Scientist: The target is translation initiation factor IF-1 from Verrucomicrobiota: MRGVTENFALDARLTAVLNNTAFRAELANGHAFTAFAGRDDEPRAAGLVPGARVRVEMSPYDMSRGRILFEEKAKT

The starting antibody Fv, numbered sequentially along each chain, is: VH: EVQLLESGPELVRLGASVKVSCKASGYTSTDNNMYWVKQSHGKSLEWIGYIDPEDGFTSYNQKFKGKATLTVDKSSSTAFMHLNSLTSEDSAVYYCARFLLDSYTNLQEDYWGQGTSVTVSS VL: DIVMTQAAPSVPVTPGESVSISCRSSKSLTTFFGLTFLYWFLQRPGQSPQLLIYRASNRYSGVPDRFSGSGSGTAFTLRISKVEAEDVGVYYCMQVLEEPLTFGGGTKLDVK

Here is the predicted structure of the unmutated complex.
Amino acid sequence: MRGVTENFALDARLTAVLNNTAFRAELANGHAFTAFAGRDDEPRAAGLVPGARVRVEMSPYDMSRGRILFEEKAKT
Amino acid sequence: EVQLLESGPELVRLGASVKVSCKASGYTSTDNNMYWVKQSHGKSLEWIGYIDPEDGFTSYNQKFKGKATLTVDKSSSTAFMHLNSLTSEDSAVYYCARFLLDSYTNLQEDYWGQGTSVTVSS
Amino acid sequence: DIVMTQAAPSVPVTPGESVSISCRSSKSLTTFFGLTFLYWFLQRPGQSPQLLIYRASNRYSGVPDRFSGSGSGTAFTLRISKVEAEDVGVYYCMQVLEEPLTFGGGTKLDVK
Repeated sequence: MRGVTENFALDARLTAVLNNTAFRAELANGHAFTAFAGRDDEPRAAGLVPGARVRVEMSPYDMSRGRILFEEKAKT
Repeated sequence: EVQLLESGPELVRLGASVKVSCKASGYTSTDNNMYWVKQSHGKSLEWIGYIDPEDGFTSYNQKFKGKATLTVDKSSSTAFMHLNSLTSEDSAVYYCARFLLDSYTNLQEDYWGQGTSVTVSS
Repeated sequence: DIVMTQAAPSVPVTPGESVSISCRSSKSLTTFFGLTFLYWFLQRPGQSPQLLIYRASNRYSGVPDRFSGSGSGTAFTLRISKVEAEDVGVYYCMQVLEEPLTFGGGTKLDVK
């Protein structure tokens, strides 16, 4: 990944589990990419399944990969 | 108590369309997808796809792209599956369901509709 | 697509006996760190499917402890100890590793 000055965040859905920290994912427009979690996020990433909605950070210079942004669960 | 109530049995002609509804009642998380599953007589279950009731995002099994269209009416807590251009192969029981467990969102749901029988006649 | 195979279409059992139901996948369902993406469902006659086991070995809430799941990789087993009359139905395995989600062909528990 080149050093970028601006990344953006998008919603995506997981379509496959590759390992505990890496997944195939799709944007709403059908663009497929690899979603991944950082090492510190492994416990929260473990057990994610296809269909899970995740927010990902992506570089405009490399849309083949996105880093999953973990947030606190909304209360209801 | 959560229930998924599907619309009643359908007898439809070859080439026609049908719309199956699935109404959620009781408390349920808006983060879990609504899945649709086909069960043909004497055969196993087939995953059709899902729709996210929050924003309408859909994912389809490639086998059902062009055959099935999933929609949701959030105000009535009702999901719909539209099947077009019906053939005898579309005769089946169709379930709506919420059944995937996701440790990140802590979803702990296993709810199924009662099934909607669709019979396609000549 | 991942093919799920339940080789036995039915398994006869006498109440009080134990039984095992097998399922195989065409691709490993186990990740490098050991999580296994396999569910088991029961469909009783005239009813909708219900979840029994998730992640190969974890009982879903309310499922009696006579049901247990085991296996990893491509081979999985559902064991029912001391079968009861209410256990009659068709048992399905399902993989949740990748879309399209796929089910085995089902194994009917034929209680004598």

All structures and binding effects here are computed predictions, not experimental measurements.

The first step pairs light-chain F33->L in CDR-L1 with L101->Y in CDR-L3. What happens?

Colleague: It is a large predicted loss, and the start remains the reference. Light-chain F33 rests against target N20, and L101 against target P50, but the variant has no reliable placement on the target. A bulky tyrosine might crowd P50, though either swap could be responsible.

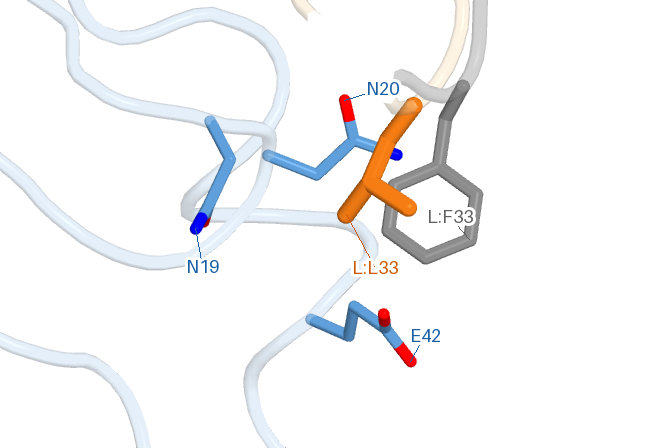
Light-chain F33->L near target N19, N20 and E42, with the old side chain gray, the new one orange and the target blue. In every panel, a dashed line is a polar contact in that particular model; some don't hold up in repeat predictions, and the text doesn't count them.

Scientist: What about heavy-chain D102->Q, in CDR-H3?

Colleague: Computed binding goes up, so this becomes the reference. The aspartate only grazes target L48, whereas glutamine lies against target G51 and A52. A longer, neutral side chain probably suits this uncharged patch better than a carboxylate, which is costly to shield from water.

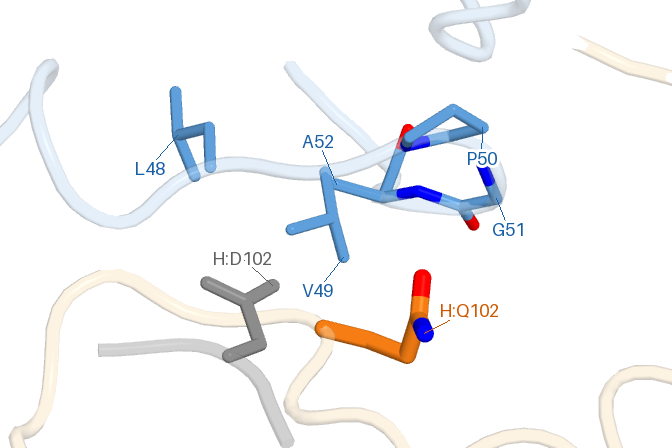
Heavy-chain D102->Q beside target L48 through A52.

Scientist: Next is light-chain L97->W, in CDR-L3.

Colleague: Predicted binding is essentially unchanged, and the reference stays. Like leucine, tryptophan touches target V17 and pairs with it backbone to backbone. It adds a further hydrogen bond to the V17 backbone and reaches target L18, while light-chain T31 picks up target N20. These extra contacts bring no clear benefit here.

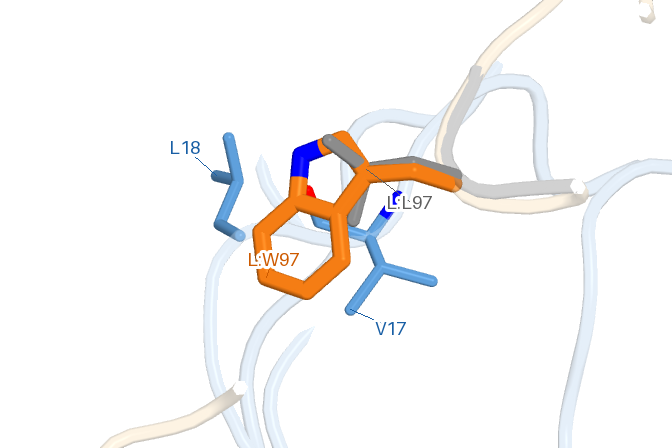
Light-chain L97->W with target V17 and L18.

Scientist: And heavy-chain E109->H in CDR-H3, together with light-chain L35->I in CDR-L1?

Colleague: That pair is computed to be unfavorable and is dropped. Neither residue at heavy-chain 109 holds a steady target contact. Light-chain L35 touches target N20 and A46, while isoleucine keeps only A46, although light-chain F37 gains target G47. Branching closer to the backbone may fit less well, but an indirect effect of the histidine is also possible.

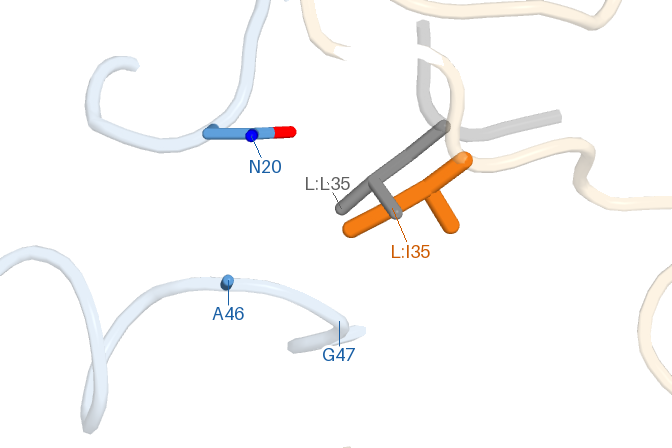
Light-chain L35->I near target N20, A46 and G47.

Scientist: Suppose light-chain F37->Y, in CDR-L1, is combined with light-chain L97->W.

Colleague: This gives a predicted gain, and both swaps enter the reference. Tyrosine keeps phenylalanine's contacts with target V17 and V49, and it also touches G47 and hydrogen-bonds to that residue's backbone. Tryptophan engages V17 and L18 as before. Since tryptophan alone is neutral, the added hydroxyl probably makes the difference, by itself or in cooperation with it.

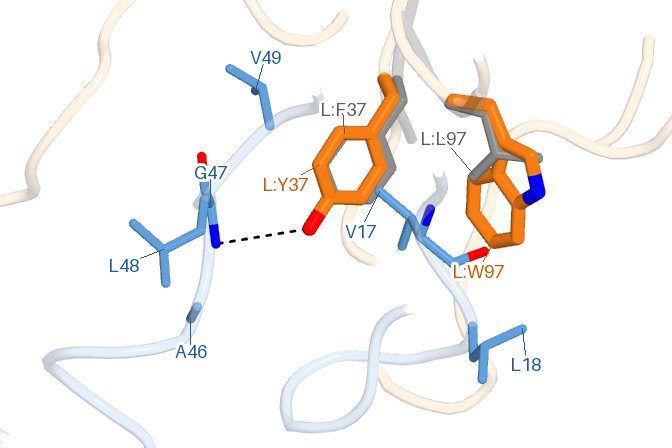
Light-chain F37->Y and L97->W with target V17, L18 and A46 through V49.

Scientist: How does light-chain F33->D fare?

Colleague: It is computed to be favorable and is carried forward. Aspartate sits against target N20, just as phenylalanine does. Nearby, light-chain F32 gains target N19, and light-chain T31 loses its hydrogen bond to N20. A small polar residue may suit this asparagine-rich spot, but the contacts do not clearly explain the result.

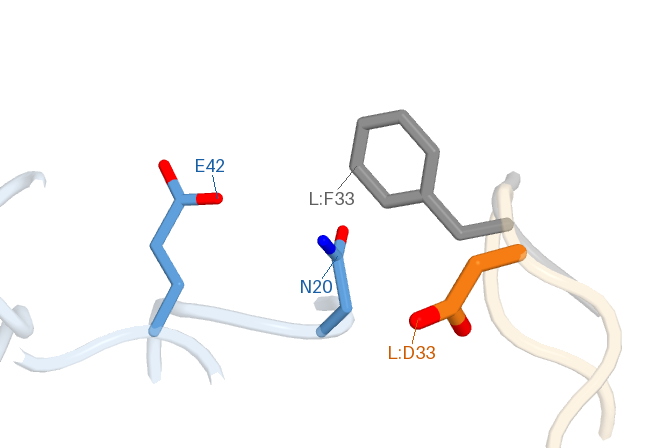
Light-chain F33->D near target N20 and E42.

Scientist: Now heavy-chain Y104->T in CDR-H3, with light-chain V96->I in CDR-L3?

Colleague: Computed binding rises, and the reference takes both. The tyrosine only brushes target A46, whereas threonine makes a backbone-to-backbone hydrogen bond with target G47. Light-chain 96 stays marginal, near target V49 and P50, and heavy-chain Q102 gives up a hydrogen bond to the target A52 backbone. A smaller residue may let CDR-H3 settle closer, though neither swap can be credited separately.

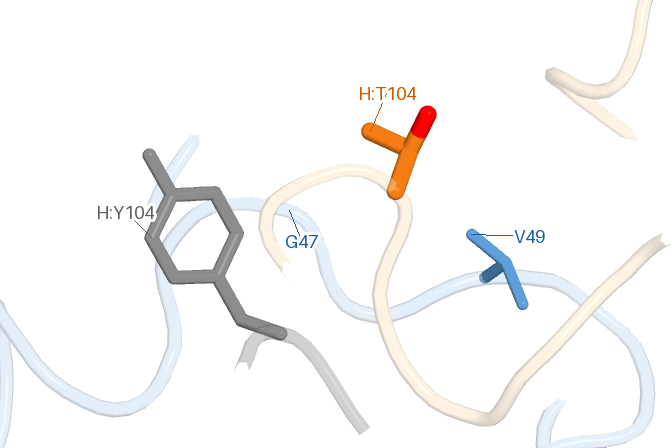
Heavy-chain Y104->T with target G47 and V49, the old binder laid onto the new pose.

Scientist: What comes of heavy-chain S103->G, in CDR-H3, plus light-chain D33->L?

Colleague: Computed binding goes down sharply, so neither is kept. Serine hydrogen-bonds to the backbone of target A46 and G47 and leans on L48, while glycine merely skims L48. Leucine keeps the N20 contact. Heavy-chain D52 and D55 also lose their salt bridges to target R13, which turns to heavy-chain Y50 and light-chain E99. Losing the serine hydroxyl is a plausible cause, but the leucine may contribute.

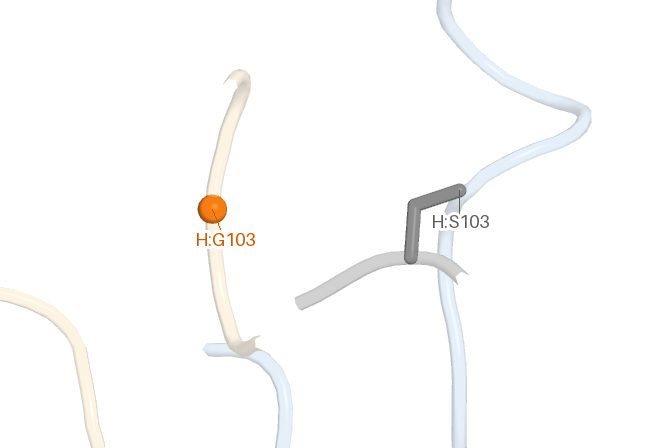
Heavy-chain S103->G, the old binder laid onto the new pose, with no target residue close enough to draw.

Scientist: Then light-chain I96->M and E98->K, both in CDR-L3?

Colleague: They are computed to be strongly unfavorable, and the reference holds. Methionine makes firmer contact with target V49 than isoleucine, and lysine keeps glutamate's contact with target A16. However, heavy-chain D55 loses its salt bridge to R13 and heavy-chain Q102 leaves A52, despite new contacts with target R44 and N20. Reversing a charge near an arginine-bearing surface may hurt, as may the longer methionine.

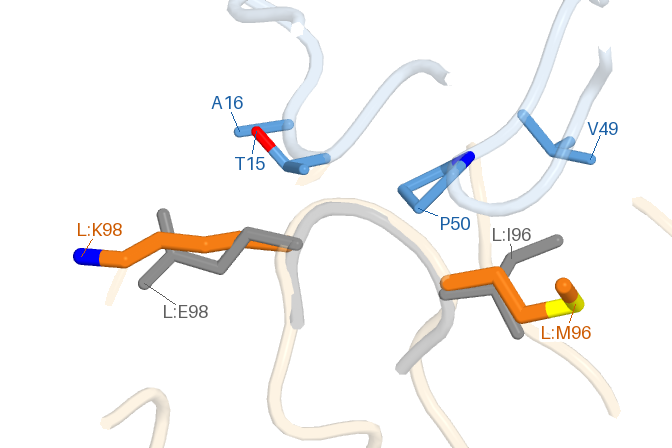
Light-chain E98->K and I96->M near target T15, A16, V49 and P50.

Scientist: In the same loop, what about light-chain W97->V with L101->R?

Colleague: A large predicted loss rules that pair out. In the reference, W97 hydrogen-bonds to and covers target V17, and L101 lightly touches P50. The variant cannot be placed with confidence, so I can only suggest that valine covers too little, or that a charge fits poorly beside the proline.

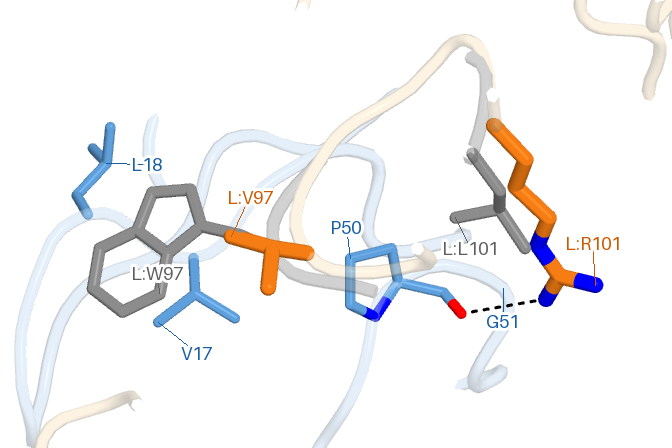
Light-chain W97->V and L101->R near target V17, L18, P50 and G51.

Scientist: Take heavy-chain F57->Y, in CDR-H2, with light-chain Y37->D.

Colleague: Again computed binding falls steeply, and both are discarded. Heavy-chain F57 lies against target R13. Light-chain Y37 spans target V17, G47 and V49 and now hydrogen-bonds to the G47 and L48 backbone. No dependable pose emerges for the variant. Putting a short acid between those valines looks the harsher change, but this step cannot separate them.

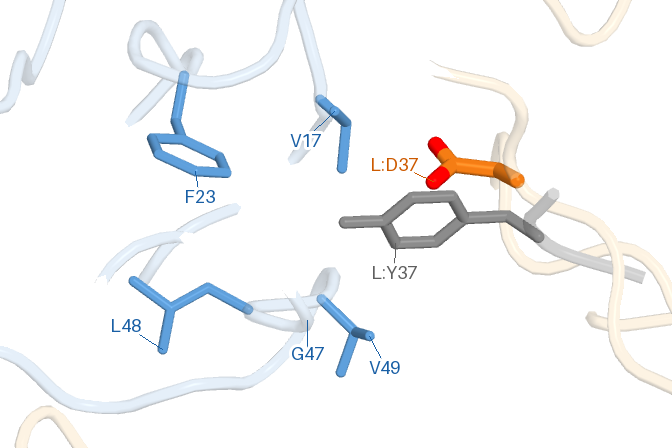
Light-chain Y37->D near target V17, F23 and G47 through V49.

Scientist: And heavy-chain N33->G alone, in CDR-H1?

Colleague: That single swap is a large predicted loss and is set aside. Asparagine hydrogen-bonds to the backbone of target G51, and glycine has no side chain to do so. The modelled complex becomes uncertain, which suggests this bond helps position the antibody.

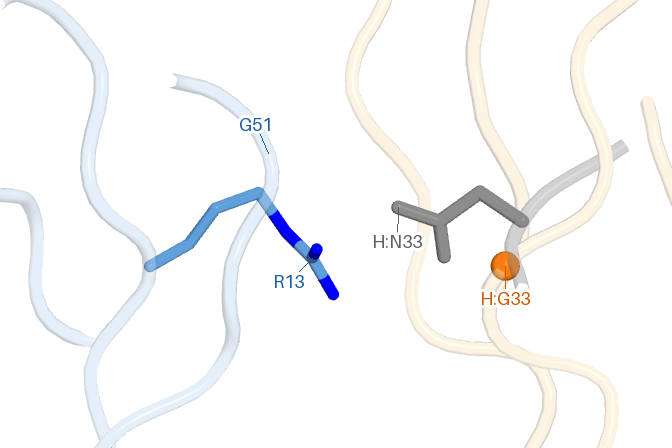
Heavy-chain N33->G near target R13 and G51.

Scientist: What if heavy-chain Q102->G goes with light-chain W97->L?

Colleague: Computed binding goes down, leaving the reference as it is. By now Q102 pairs with the backbone of target V49, contacts A52 and R53, and hydrogen-bonds to the R53 backbone. Glycine hardly reaches A52 and R53. Leucine loses tryptophan's extra bond to V17, and CDR-L1 loses some contacts, including the Y37 bond to G47. Both swaps may contribute.

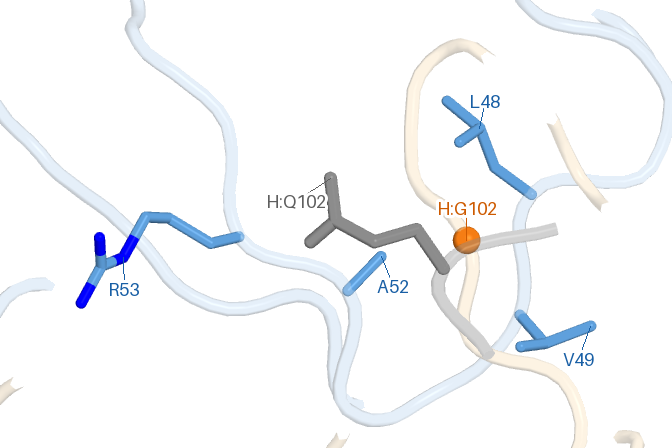
Heavy-chain Q102->G near target L48, V49, A52 and R53.

Scientist: How about heavy-chain Q102->Y?

Colleague: It is computed to be unfavorable, so glutamine stays. Tyrosine covers target G51, A52 and R53 but forms neither the V49 nor the R53 hydrogen bond. Bulk apparently cannot replace a flexible amide that lets the loop meet the target backbone.

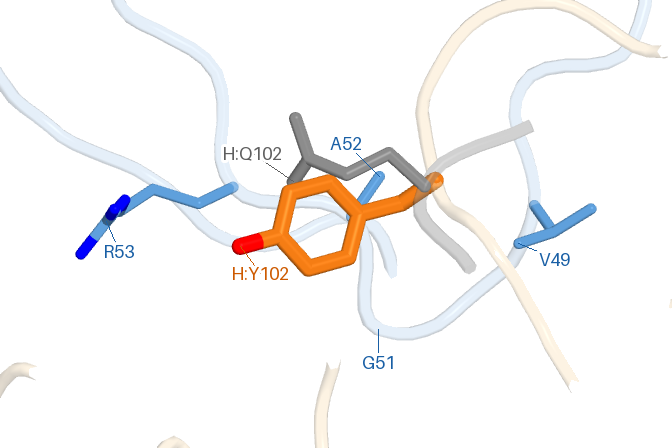
Heavy-chain Q102->Y with target V49, G51, A52 and R53.

Scientist: What does heavy-chain Y50->K do in CDR-H2?

Colleague: Predicted binding drops heavily, and the swap is rejected. The tyrosine ring lies against target G51, whereas the lysine variant has no trustworthy pose. A flat ring probably suits the backbone that glycine leaves exposed, and lysine may also be repelled by nearby target R13.

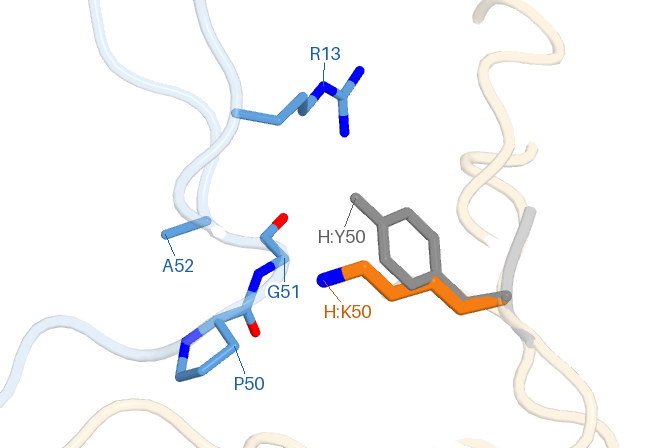
Heavy-chain Y50->K near target R13, P50, G51 and A52, the variant laid onto the earlier design's pose.

Scientist: And heavy-chain Q102->D, restoring the starting residue?

Colleague: The result is a large predicted loss, so Q102 remains. Aspartate loses the hold on target V49, A52 and R53 and only brushes G47 through V49. Light-chain Y37 also lets go of G47. As in the earlier comparison, a short, charged side chain seems ill suited here.

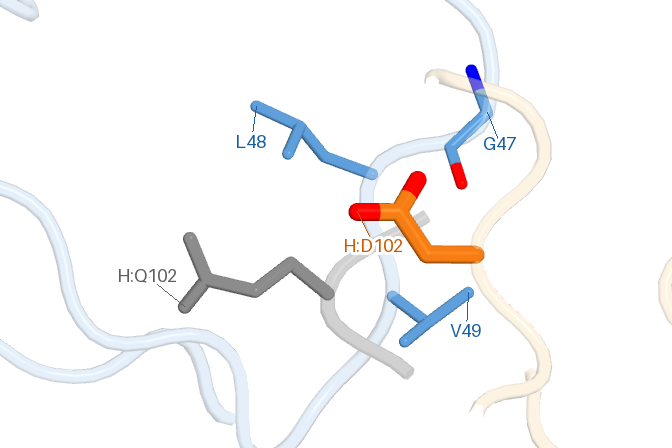
Heavy-chain Q102->D near target G47, L48 and V49, the old binder laid onto the new pose.

Scientist: What about light-chain W97->L by itself?

Colleague: Computed binding declines, and tryptophan is retained. Leucine keeps the backbone pairing and contact with target V17 but lacks the additional hydrogen bond. Target R13 also trades its salt bridges with heavy-chain D52 and D55 for hydrogen bonds with heavy-chain Y50 and S59. Tryptophan is neutral when first introduced, so its value seems to depend on the surrounding swaps.

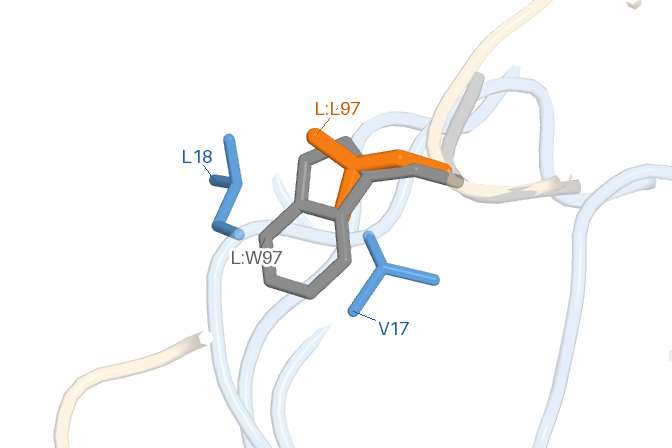
Light-chain W97->L with target V17 and L18.

Scientist: Which design comes out best overall?

Colleague: The one with heavy-chain D102->Q and Y104->T and light-chain F33->D, F37->Y, V96->I and L97->W. It is a large predicted gain over the start, with a confidently modelled interface.

Its sequence is: VH: EVQLLESGPELVRLGASVKVSCKASGYTSTDNNMYWVKQSHGKSLEWIGYIDPEDGFTSYNQKFKGKATLTVDKSSSTAFMHLNSLTSEDSAVYYCARFLLQSTTNLQEDYWGQGTSVTVSS VL: DIVMTQAAPSVPVTPGESVSISCRSSKSLTTFDGLTYLYWFLQRPGQSPQLLIYRASNRYSGVPDRFSGSGSGTAFTLRISKVEAEDVGVYYCMQIWEEPLTFGGGTKLDVK

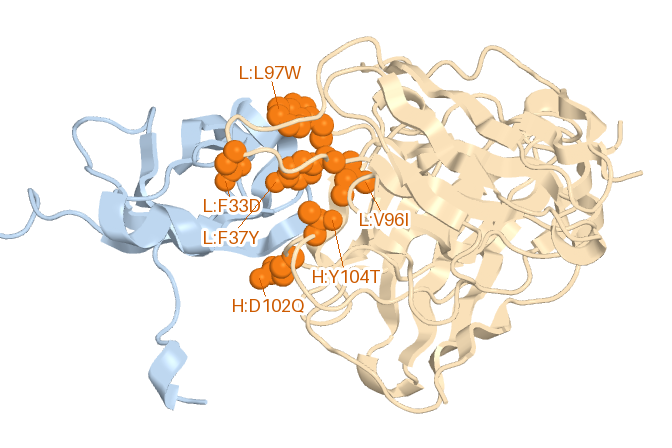
The final complex, with the target pale blue, the binder pale orange and side chains that differ from the start as orange spheres.

Scientist: So what does this target want from a binder?

Colleague: The predictions favor hydrogen bonds to its backbone, especially from A46 to R53. That means neutral amides at heavy-chain 33 and 102, an aromatic ring at heavy-chain 50 over target G51, and tyrosine at light-chain 37. Small polar residues at heavy-chain 103 and 104 also look useful, though that evidence comes from paired swaps.

Along the target's T15 to V17 strand, the favored design pairs backbones through light-chain E99 and W97, with tryptophan preferred in the final setting. Light-chain D33 sits by target N20, while heavy-chain D52, D55 and F57 surround target R13.

The predictions argue against an acid or a bulky ring at heavy-chain 102, glycine at heavy-chain 33 and lysine at heavy-chain 50. More tentatively, they disfavor positive charges in CDR-L3, an acid at light-chain 37, and swaps that pull target R13 away from the heavy-chain aspartates.